Reshaping a nanobody against peptidyl-tRNA hydrolase

How does a protein loop grip a surface that is partly greasy and partly polar? Burying a leucine is favorable, but burying a polar group costs its hydrogen bonds to water unless a new partner replaces them. This site on a Bacillales peptidyl-tRNA hydrolase poses both problems, with leucines lying among polar side chains and exposed backbone.

The target: MTAPTRDIVQYYIVNTELGMSPGKIAAQVAHAATTMTLHCLLNDKSSHAVFQAWLNAGQKKIVLQGTEADLLRLSGEGYLSIRDAGHTEIPSGSLTVVVLPPADKEELRQVVGSFKLL

The starting binder, a 125-residue nanobody: QVQLVESGGGLVQAGGSLRLACIASGRSISSYNMAWFRQAPGKEREFVAAINSDDGSTYYGESVKGRFTISRDNAKNTVYLQMNRLKPEDTAVYFCAAGPFVLLGGYNYGDPNFWGQGTQVTVSS

In silico complex, binder last:
């Protein structure tokens, strides 16, 4: 035995100030999950080992709530951001979800530790 | 925080060439996908070209393929767009963009996190 088992999770921060219905939130989180998966597999080879471990452990996802200001701050830190295309109940270009790549939960505490579950 | 500043725009005759530069500050761009977009008056913003941060693969919009070349110099924290055989239809404001957005099959998915203010390119007939 060389290392302890890690708790690898994928966080989503949803903009609760937009007043999205549960179905819209589900669709936006699904969009974020798809986009992040493509990013990890196609555009970030350094993430492959952690990504594979996350998949093998069951793809744990945690959905948190945030304000517009929270999401703008996270987007400004370079995290992958989803904006709505304007075909739905919210204004076009609204920042709906910020999604983090799968990572060790403990490493993410400083980034997401203040956010509440959705 | 990443700030992107475009330069190299201007007036050029049809058939001419122009080289745009996008200089990044605040953070290294070596870990970001970088892209150029353009927007002509009254039109939607159009994808022009992108370069992948991981393997350096390049992607081009259909209207510019074969004429434009994107390149990156990580040591100078700069991305370039070489534009050859310019046409009046290339007249637009050109924006540099950066982020972990996805590049697949000449398409980009997700929104770039960082955008420059843009540089005007005008191609006269």
């Amino acid at each position: 035995m060389t290392a302890p088992t890690r708790d690898i999770v994928q966080y989503y921060i949803v903009n609760t100030e937009l007043g999205m219905s549960p179905g819209k939130i589900a669709a936006q989180v699904a969009h974020a999950a798809t986009t992040m998966t493509l990013h990890c597999l196609l555009n970030d080879k350094s993430s492959h080992a952690v990504f594979q471990a996350w998949l093998n452990a069951g793809q744990k996802k945690i959905v948190l709530q945030g304000t517009e200001a929270d999401l703008l701050r996270l987007s400004g830190e370079g995290y992958l951001s989803i904006r709505d295309a304007g075909h739905t109940e919210i204004p076009s270009g609204s920042l709906t979800v910020v999604v983090l790549p799968p990572a060790d939960k403990e490493e993410l505490r400083q980034v997401v530790g203040s956010f509440k579950l959705l | 925080q990443v700030q992107l500043v475009e330069s190299g725009g201007g007036l050029v005759q049809a058939g001419g060439s122009l080289r745009l530069a996008c200089i990044a500050s605040g953070r290294s761009i070596s870990s970001y996908n970088m892209a150029w977009f353009r927007q002509a008056p009254g039109k939607e913003r159009e994808f022009v070209a992108a370069i992948n941060s991981d393997d350096g693969s390049t992607y081009y919009g259909e209207s510019v393929k074969g004429r434009f070349t994107i390149s990156r110099d990580n040591a100078k924290n700069t991305v370039y767009l070489q534009m050859n055989r310019l046409k009046p239809e290339d007249t637009a404001v050109y924006f540099c963009a950066a982020g972990p957005f996805v590049l697949l099959g000449g398409y980009n998915y997700g929104d770039p996190n960082f955008w420059g203010q843009g540089t005007q390119v005008t191609v006269s007939s």

Every structure and binding effect here is inferred by computation, not observed. Numbering runs sequentially along each chain, not by an antibody scheme. Substitutions are always in the binder, and each variant is compared with the baseline, the best design so far.

Binder Asn52, in CDR2, grazes target Leu42 and Asn43. What's the likely effect of N52R?

Result: Likely a loss in binding. No reliable pose emerges, so the long, charged side chain may be hard to accommodate among its present neighbors.

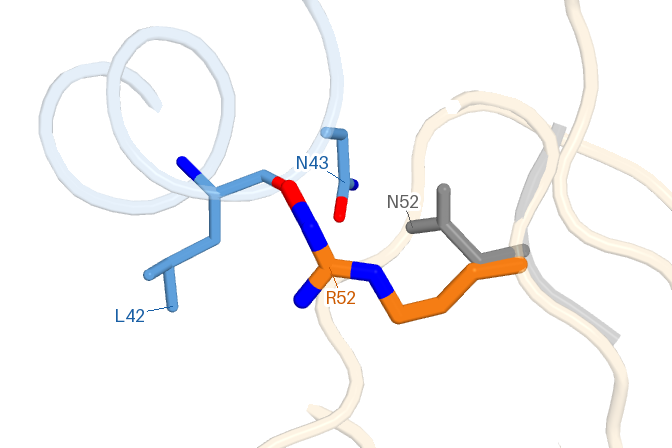
N52R beside target Leu42 and Asn43, with the old side chain gray, the new one orange and target residues blue. The close-ups each come from a single predicted structure, whose polar contacts are dashed; the description keeps to bonds found in a majority of the models.

Binder Asp54 rests against target Asn43 and Lys45 and hydrogen-bonds to the latter's backbone. Could D54S give a tighter hold?

Result: No, the predicted hold stays similar. Serine only brushes those residues, but binder Phe101 gains a backbone hydrogen bond to target Asn43, perhaps compensating. The baseline stands.

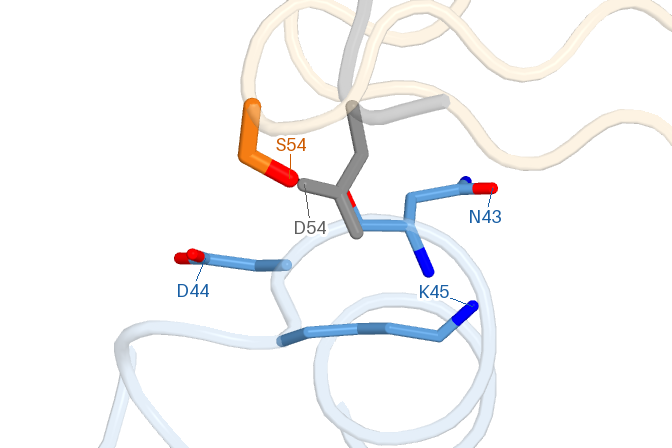
D54S with target Asn43, Asp44 and Lys45.

Binder Pro100, in CDR3, lies against target His39 and Leu80, its backbone hydrogen-bonded to His39. Is P100W an upgrade?

Result: No, a predicted downgrade, with no dependable pose. Proline restricts the backbone, and losing that restraint may unsettle the loop.

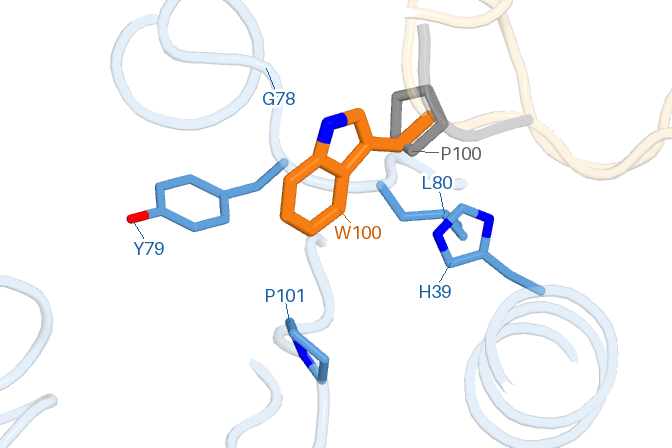
P100W with target His39, Tyr79 and Leu80.

Binder Tyr32 and Tyr109 lightly touch target Gly78 and Thr35, respectively, while Pro100 sits on target His39 and Leu80. What should we expect of Y32R, P100G and Y109H together?

Result: Likely a large loss in binding. The pose is uncertain. Flexible glycine could loosen CDR3, but the tyrosine substitutions may also contribute.

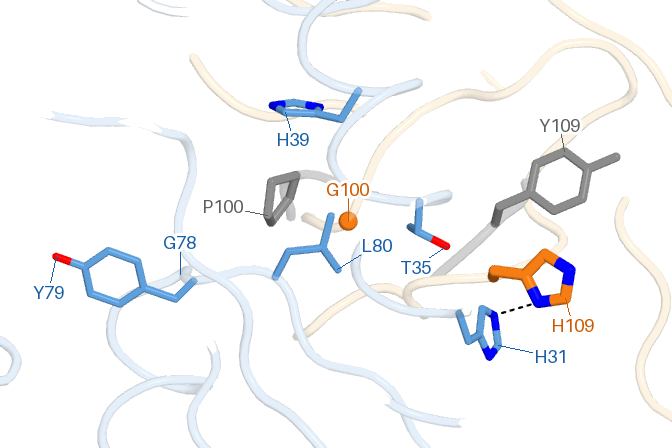
P100G and Y109H with target Thr35, His39 and Leu80.

Binder Val102 nestles against Thr35, Leu38 and His39 on a target helix. Could V102I tighten the hold?

Result: No, a looser hold is predicted, and the binder cannot be placed with confidence. Isoleucine adds just one carbon, which suggests a closely fitted spot.

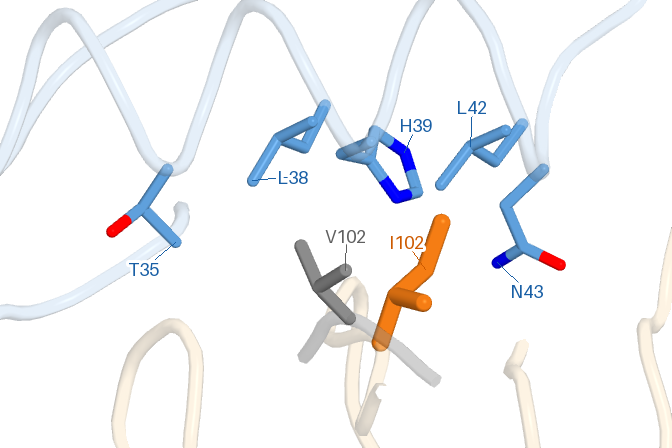
V102I with target Thr35, Leu38 and His39.

Binder Asp54 contacts target Asn43 and Lys45, and binder Leu104 covers target Leu42. Binder Asn113 hydrogen-bonds to the backbone of target Ser75 and Tyr79 and rests on Gly78. Is combining D54E, L104N and N113R an upgrade?

Result: No, a steep predicted downgrade, without a trustworthy pose. Asparagine is a poor partner for leucine, and arginine may overshoot backbone that a short amide reaches. No single substitution can be blamed.

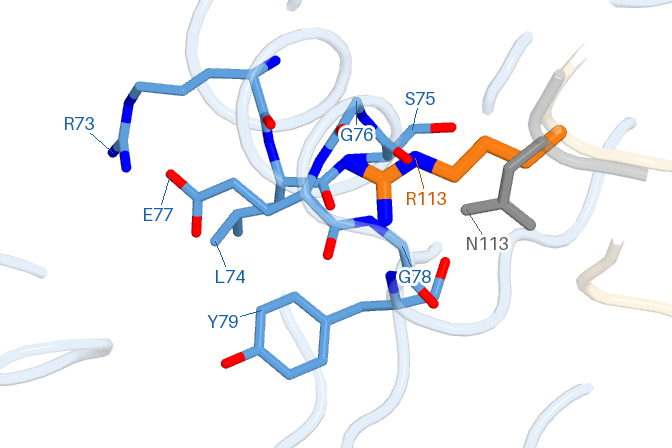
N113R laid onto the baseline's pose, with target Ser75, Gly78 and Tyr79.

Binder Arg27 hydrogen-bonds to the backbone of target Glu77, Leu104 meets target Leu42, and Phe114 lies over target Gly76 and Gly78. What's the likely effect of R27Y, L104F and F114L?

Result: Likely a large loss in binding, with no settled pose. Glycines expose backbone that a flat ring can cover, so leucine may fit worse there, though its effect is not isolated.

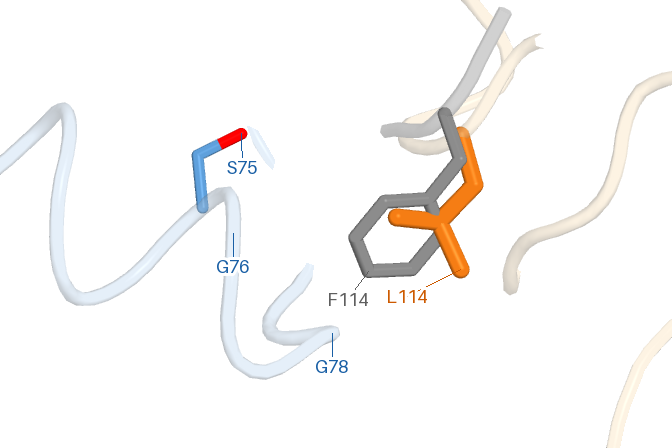
F114L with target Ser75, Gly76 and Gly78.

Binder Ser53 skims target Asn43, while Arg27 and Leu104 engage target Glu77 and Leu42. Could R27D, S53T and L104H strengthen the hold?

Result: No, the predicted hold is looser and the pose unclear. Aspartate could repel the target's glutamate, and histidine brings polarity to a greasy contact. Either might matter.

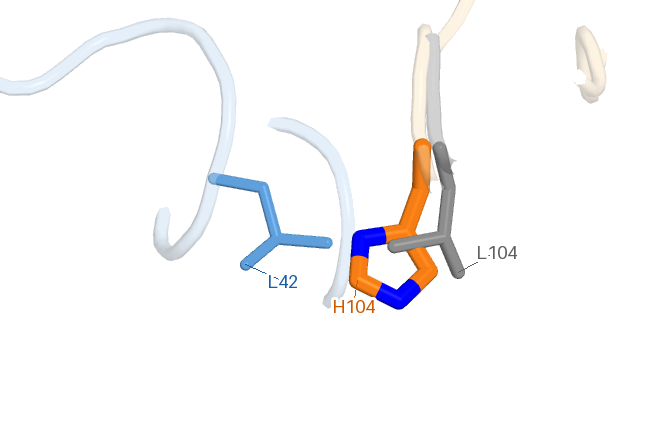
L104H with target Leu42.

Binder Phe101 makes only glancing contact with target His39 and Asn43. Is F101H an upgrade?

Result: No, a large predicted downgrade, and no convincing pose. Such light contacts do not explain it; the phenyl ring may help support CDR3 itself.

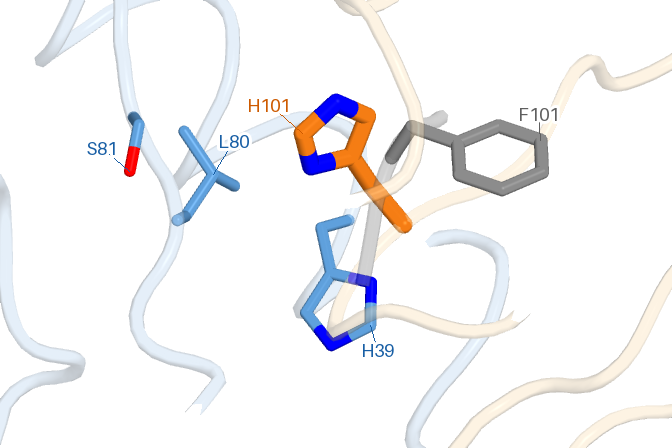
F101H with target His39, Leu80 and Ser81.

Binder Gly110 grazes target Thr35 and Ser81. Binder Asp54 leans on target Asn43 and Lys45, and Val102 on target Thr35, Leu38 and His39. What follows from D54G, V102N and G110N?

Result: Likely a large loss in binding, with the pose unresolved. A polar amide may not replace valine's fit against the helix, although the other substitutions could share responsibility.

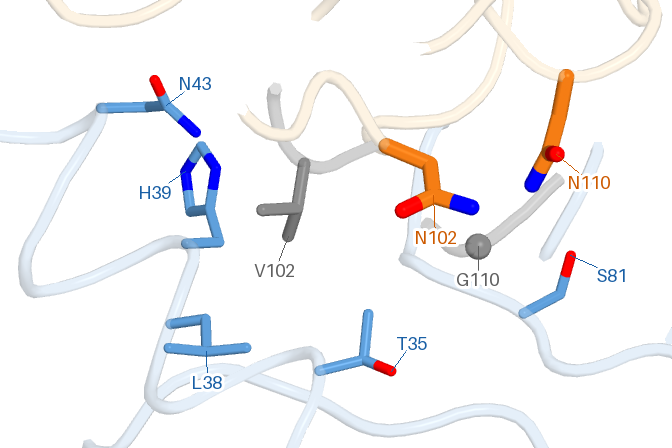
V102N and G110N with target Thr35, Leu38, His39 and Ser81.

Binder Arg27 bonds to backbone at target Glu77, Asn113 does so at target Ser75 and Tyr79, and Asn52 brushes target Leu42 and Asn43. Could R27D, N52F and N113H give a tighter hold?

Result: No, a much looser hold is expected, and no firm pose appears. Histidine may not reproduce the amide's bonding geometry, but the three effects cannot be separated.

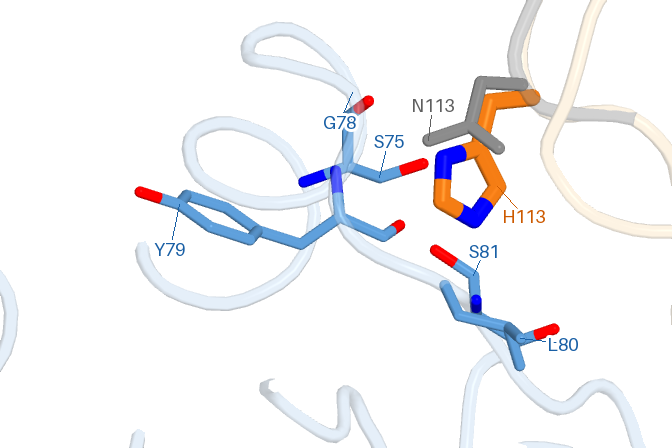
N113H laid onto the baseline's pose, with target Ser75, Gly78 and Tyr79.

Binder Tyr107 has no lasting target contact, while Asn52 lies near target Leu42 and Asn43, and Asp54 against target Asn43 and Lys45. Is combining N52R, D54S and Y107R an upgrade?

Result: Yes, a predicted upgrade, and all three enter the baseline. Ser54 hydrogen-bonds to the backbone of target Leu42 and rests on Asn43. The backbones of binder Pro100 and Phe101 gain bonds to that asparagine, while binder Arg27 loses its bond. Arg52 still touches only lightly, and Arg107 makes no steady contact. Neither N52R nor D54S helps alone, so the gain presumably comes from Y107R or from the combination.

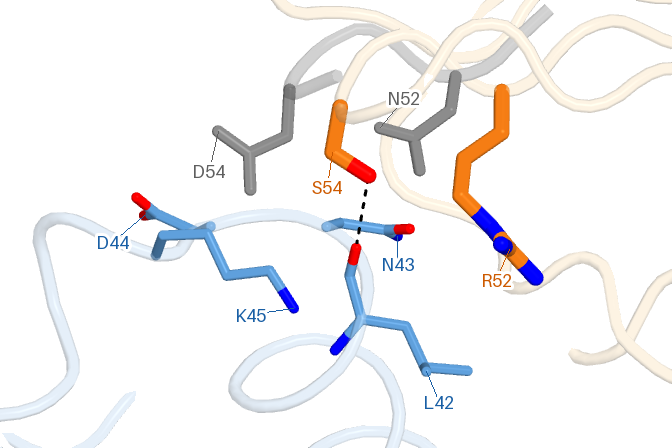
D54S and N52R with target Leu42, Asn43 and Lys45.

Binder Ser28 makes no steady target contact, Arg52 skims target Leu42 and Asn43, and Leu103 grazes target Leu42. What's the likely effect of S28N, R52N and L103F?

Result: Likely a loss in binding. Asn52 hydrogen-bonds to target Asn43 and the Leu42 backbone, but binder Ser54 loses its contacts and Pro100 its bond to Asn43. Neither Asn28 nor Phe103 engages the target. New bonds may not pay for those they displace.

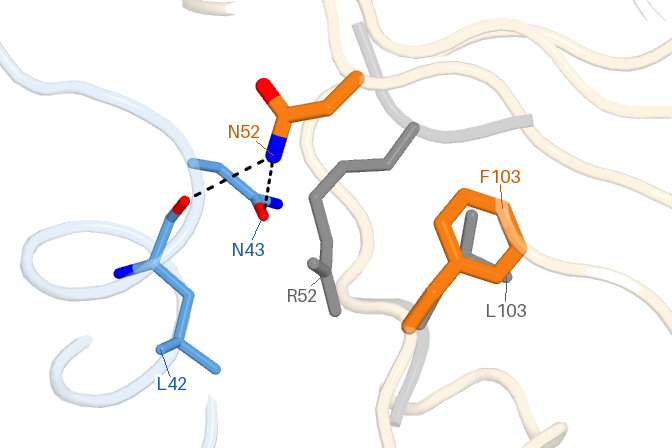
R52N and L103F with target Leu42 and Asn43.

Binder Asn108, in CDR3, has no persistent contact with the target. Could N108L tighten the hold?

Result: Yes, a tighter hold is predicted, and Leu108 joins the baseline. It makes no steady contact either, but binder Leu104 now settles against target Leu42, and binder Asp111 against target Ser81. The benefit is probably indirect, through the loop's shape.

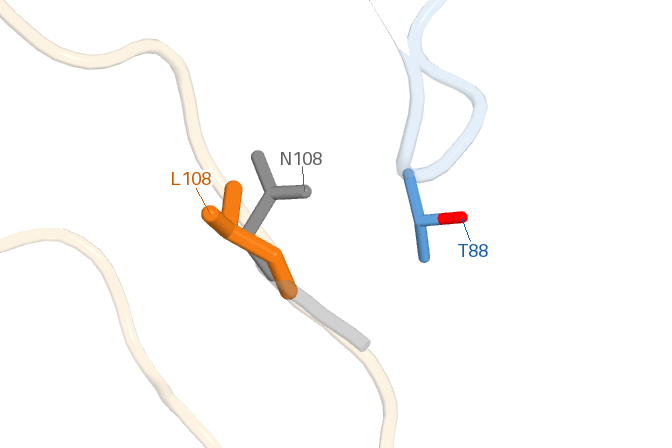
N108L with target Thr88.

Binder Pro100 now bonds through its backbone to target His39 and Asn43 and rests on target Leu80. Is P100V an upgrade?

Result: No, a large predicted downgrade. Valine contacts target His39 and Leu80 and keeps the His39 bond, but not the one to Asn43. Binder Gln1 reaches target Gly76, while binder Phe114 leaves target Gly78. Even a similarly sized residue fares poorly, suggesting that proline's backbone restraint matters.

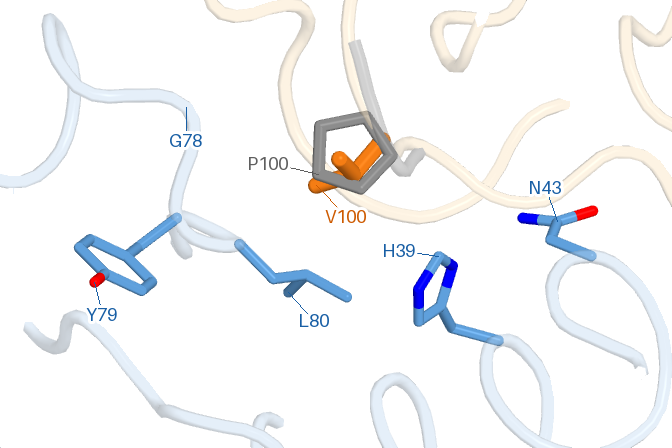
P100V with target His39, Asn43 and Leu80.

Binder Asp111 lies against target Ser81 and Arg83, pairing backbones with the first and forming a salt bridge with the second. Binder Tyr32 brushes target Glu77 and Gly78, and Leu108 has no steady contact. What should we expect of Y32F, L108D and D111S?

Result: Likely a loss in binding. Ser111 keeps the pairing and packing, with a hydrogen bond replacing the salt bridge. Phe32 and Asp108 make no lasting contact. Giving up the helpful Leu108 is one plausible cause.

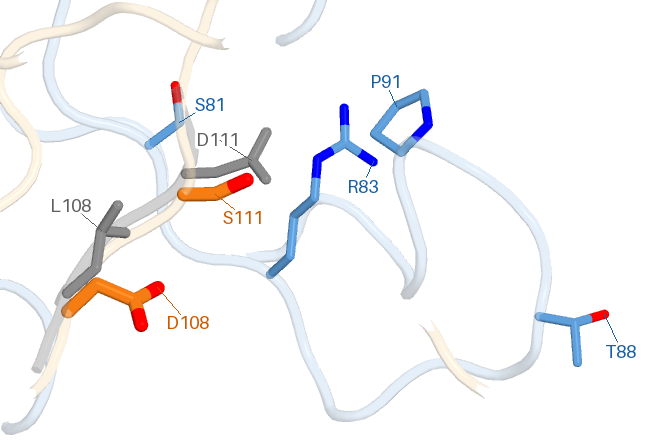
D111S and L108D with target Ser81, Arg83 and Thr88.

Binder Ser30 and Ser31, in CDR1, have no steady target contact, while Asp111 engages target Ser81 and Arg83. Could S30N, S31K and D111W give a tighter hold?

Result: Yes, the predicted hold is tighter, and all three are kept. Trp111 gives up the salt bridge but retains the backbone bond to target Ser81 and lies against Arg83. Aromatic rings often suit arginine, yet tryptophan cannot take sole credit, even though Asn30 and Lys31 make no steady contact.

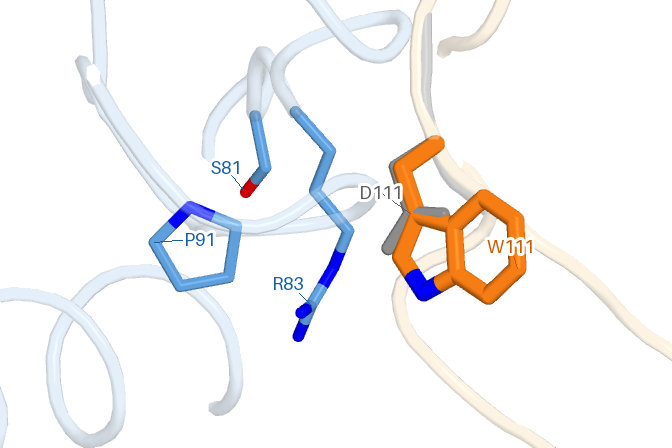
D111W with target Ser81, Arg83 and Pro91.

The best design overall carries S30N, S31K, N52R, D54S, Y107R, N108L and D111W. It is predicted to bind far better than the start, with moderate confidence in its interface.

Its sequence: QVQLVESGGGLVQAGGSLRLACIASGRSINKYNMAWFRQAPGKEREFVAAIRSSDGSTYYGESVKGRFTISRDNAKNTVYLQMNRLKPEDTAVYFCAAGPFVLLGGRLYGWPNFWGQGTQVTVSS

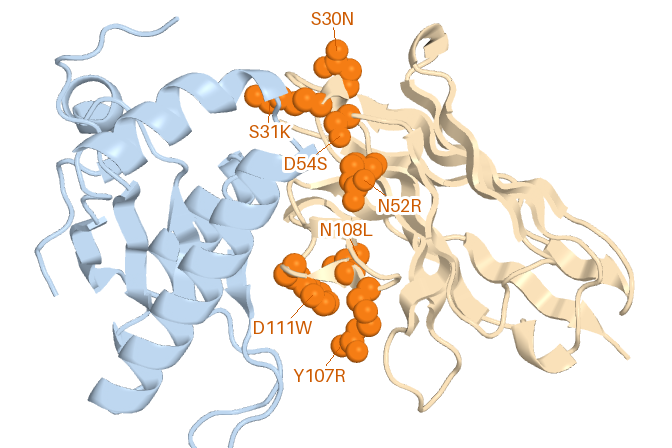
The final complex, with the target pale blue, the binder pale orange and side chains that differ from the start shown as orange spheres.

So what does this target want? Along its helix, the predictions favor a compact CDR3: proline at binder position 100, phenylalanine at 101, valine at 102 against target Thr35, Leu38 and His39, and leucine at 104, which ends up on target Leu38. Target Asn43 draws hydrogen bonds from binder Asn33 and the backbones of Pro100 and Phe101, while little Ser54 reaches the target's Leu42 backbone.

At the target's loop and strand, the favored design offers a short amide at binder position 113 for exposed backbone, a flat ring at 114 over the glycines, and backbone pairing at 111, where tryptophan is accommodated and a salt bridge is not essential. Leucine at 108 helps without steady contact.

The predictions argue against replacing binder Pro100 or Phe101 and against even slightly enlarging Val102. Less certainly, since these substitutions come only in combinations, they discourage polar residues at 102 and 104 and bulkier ones at 113.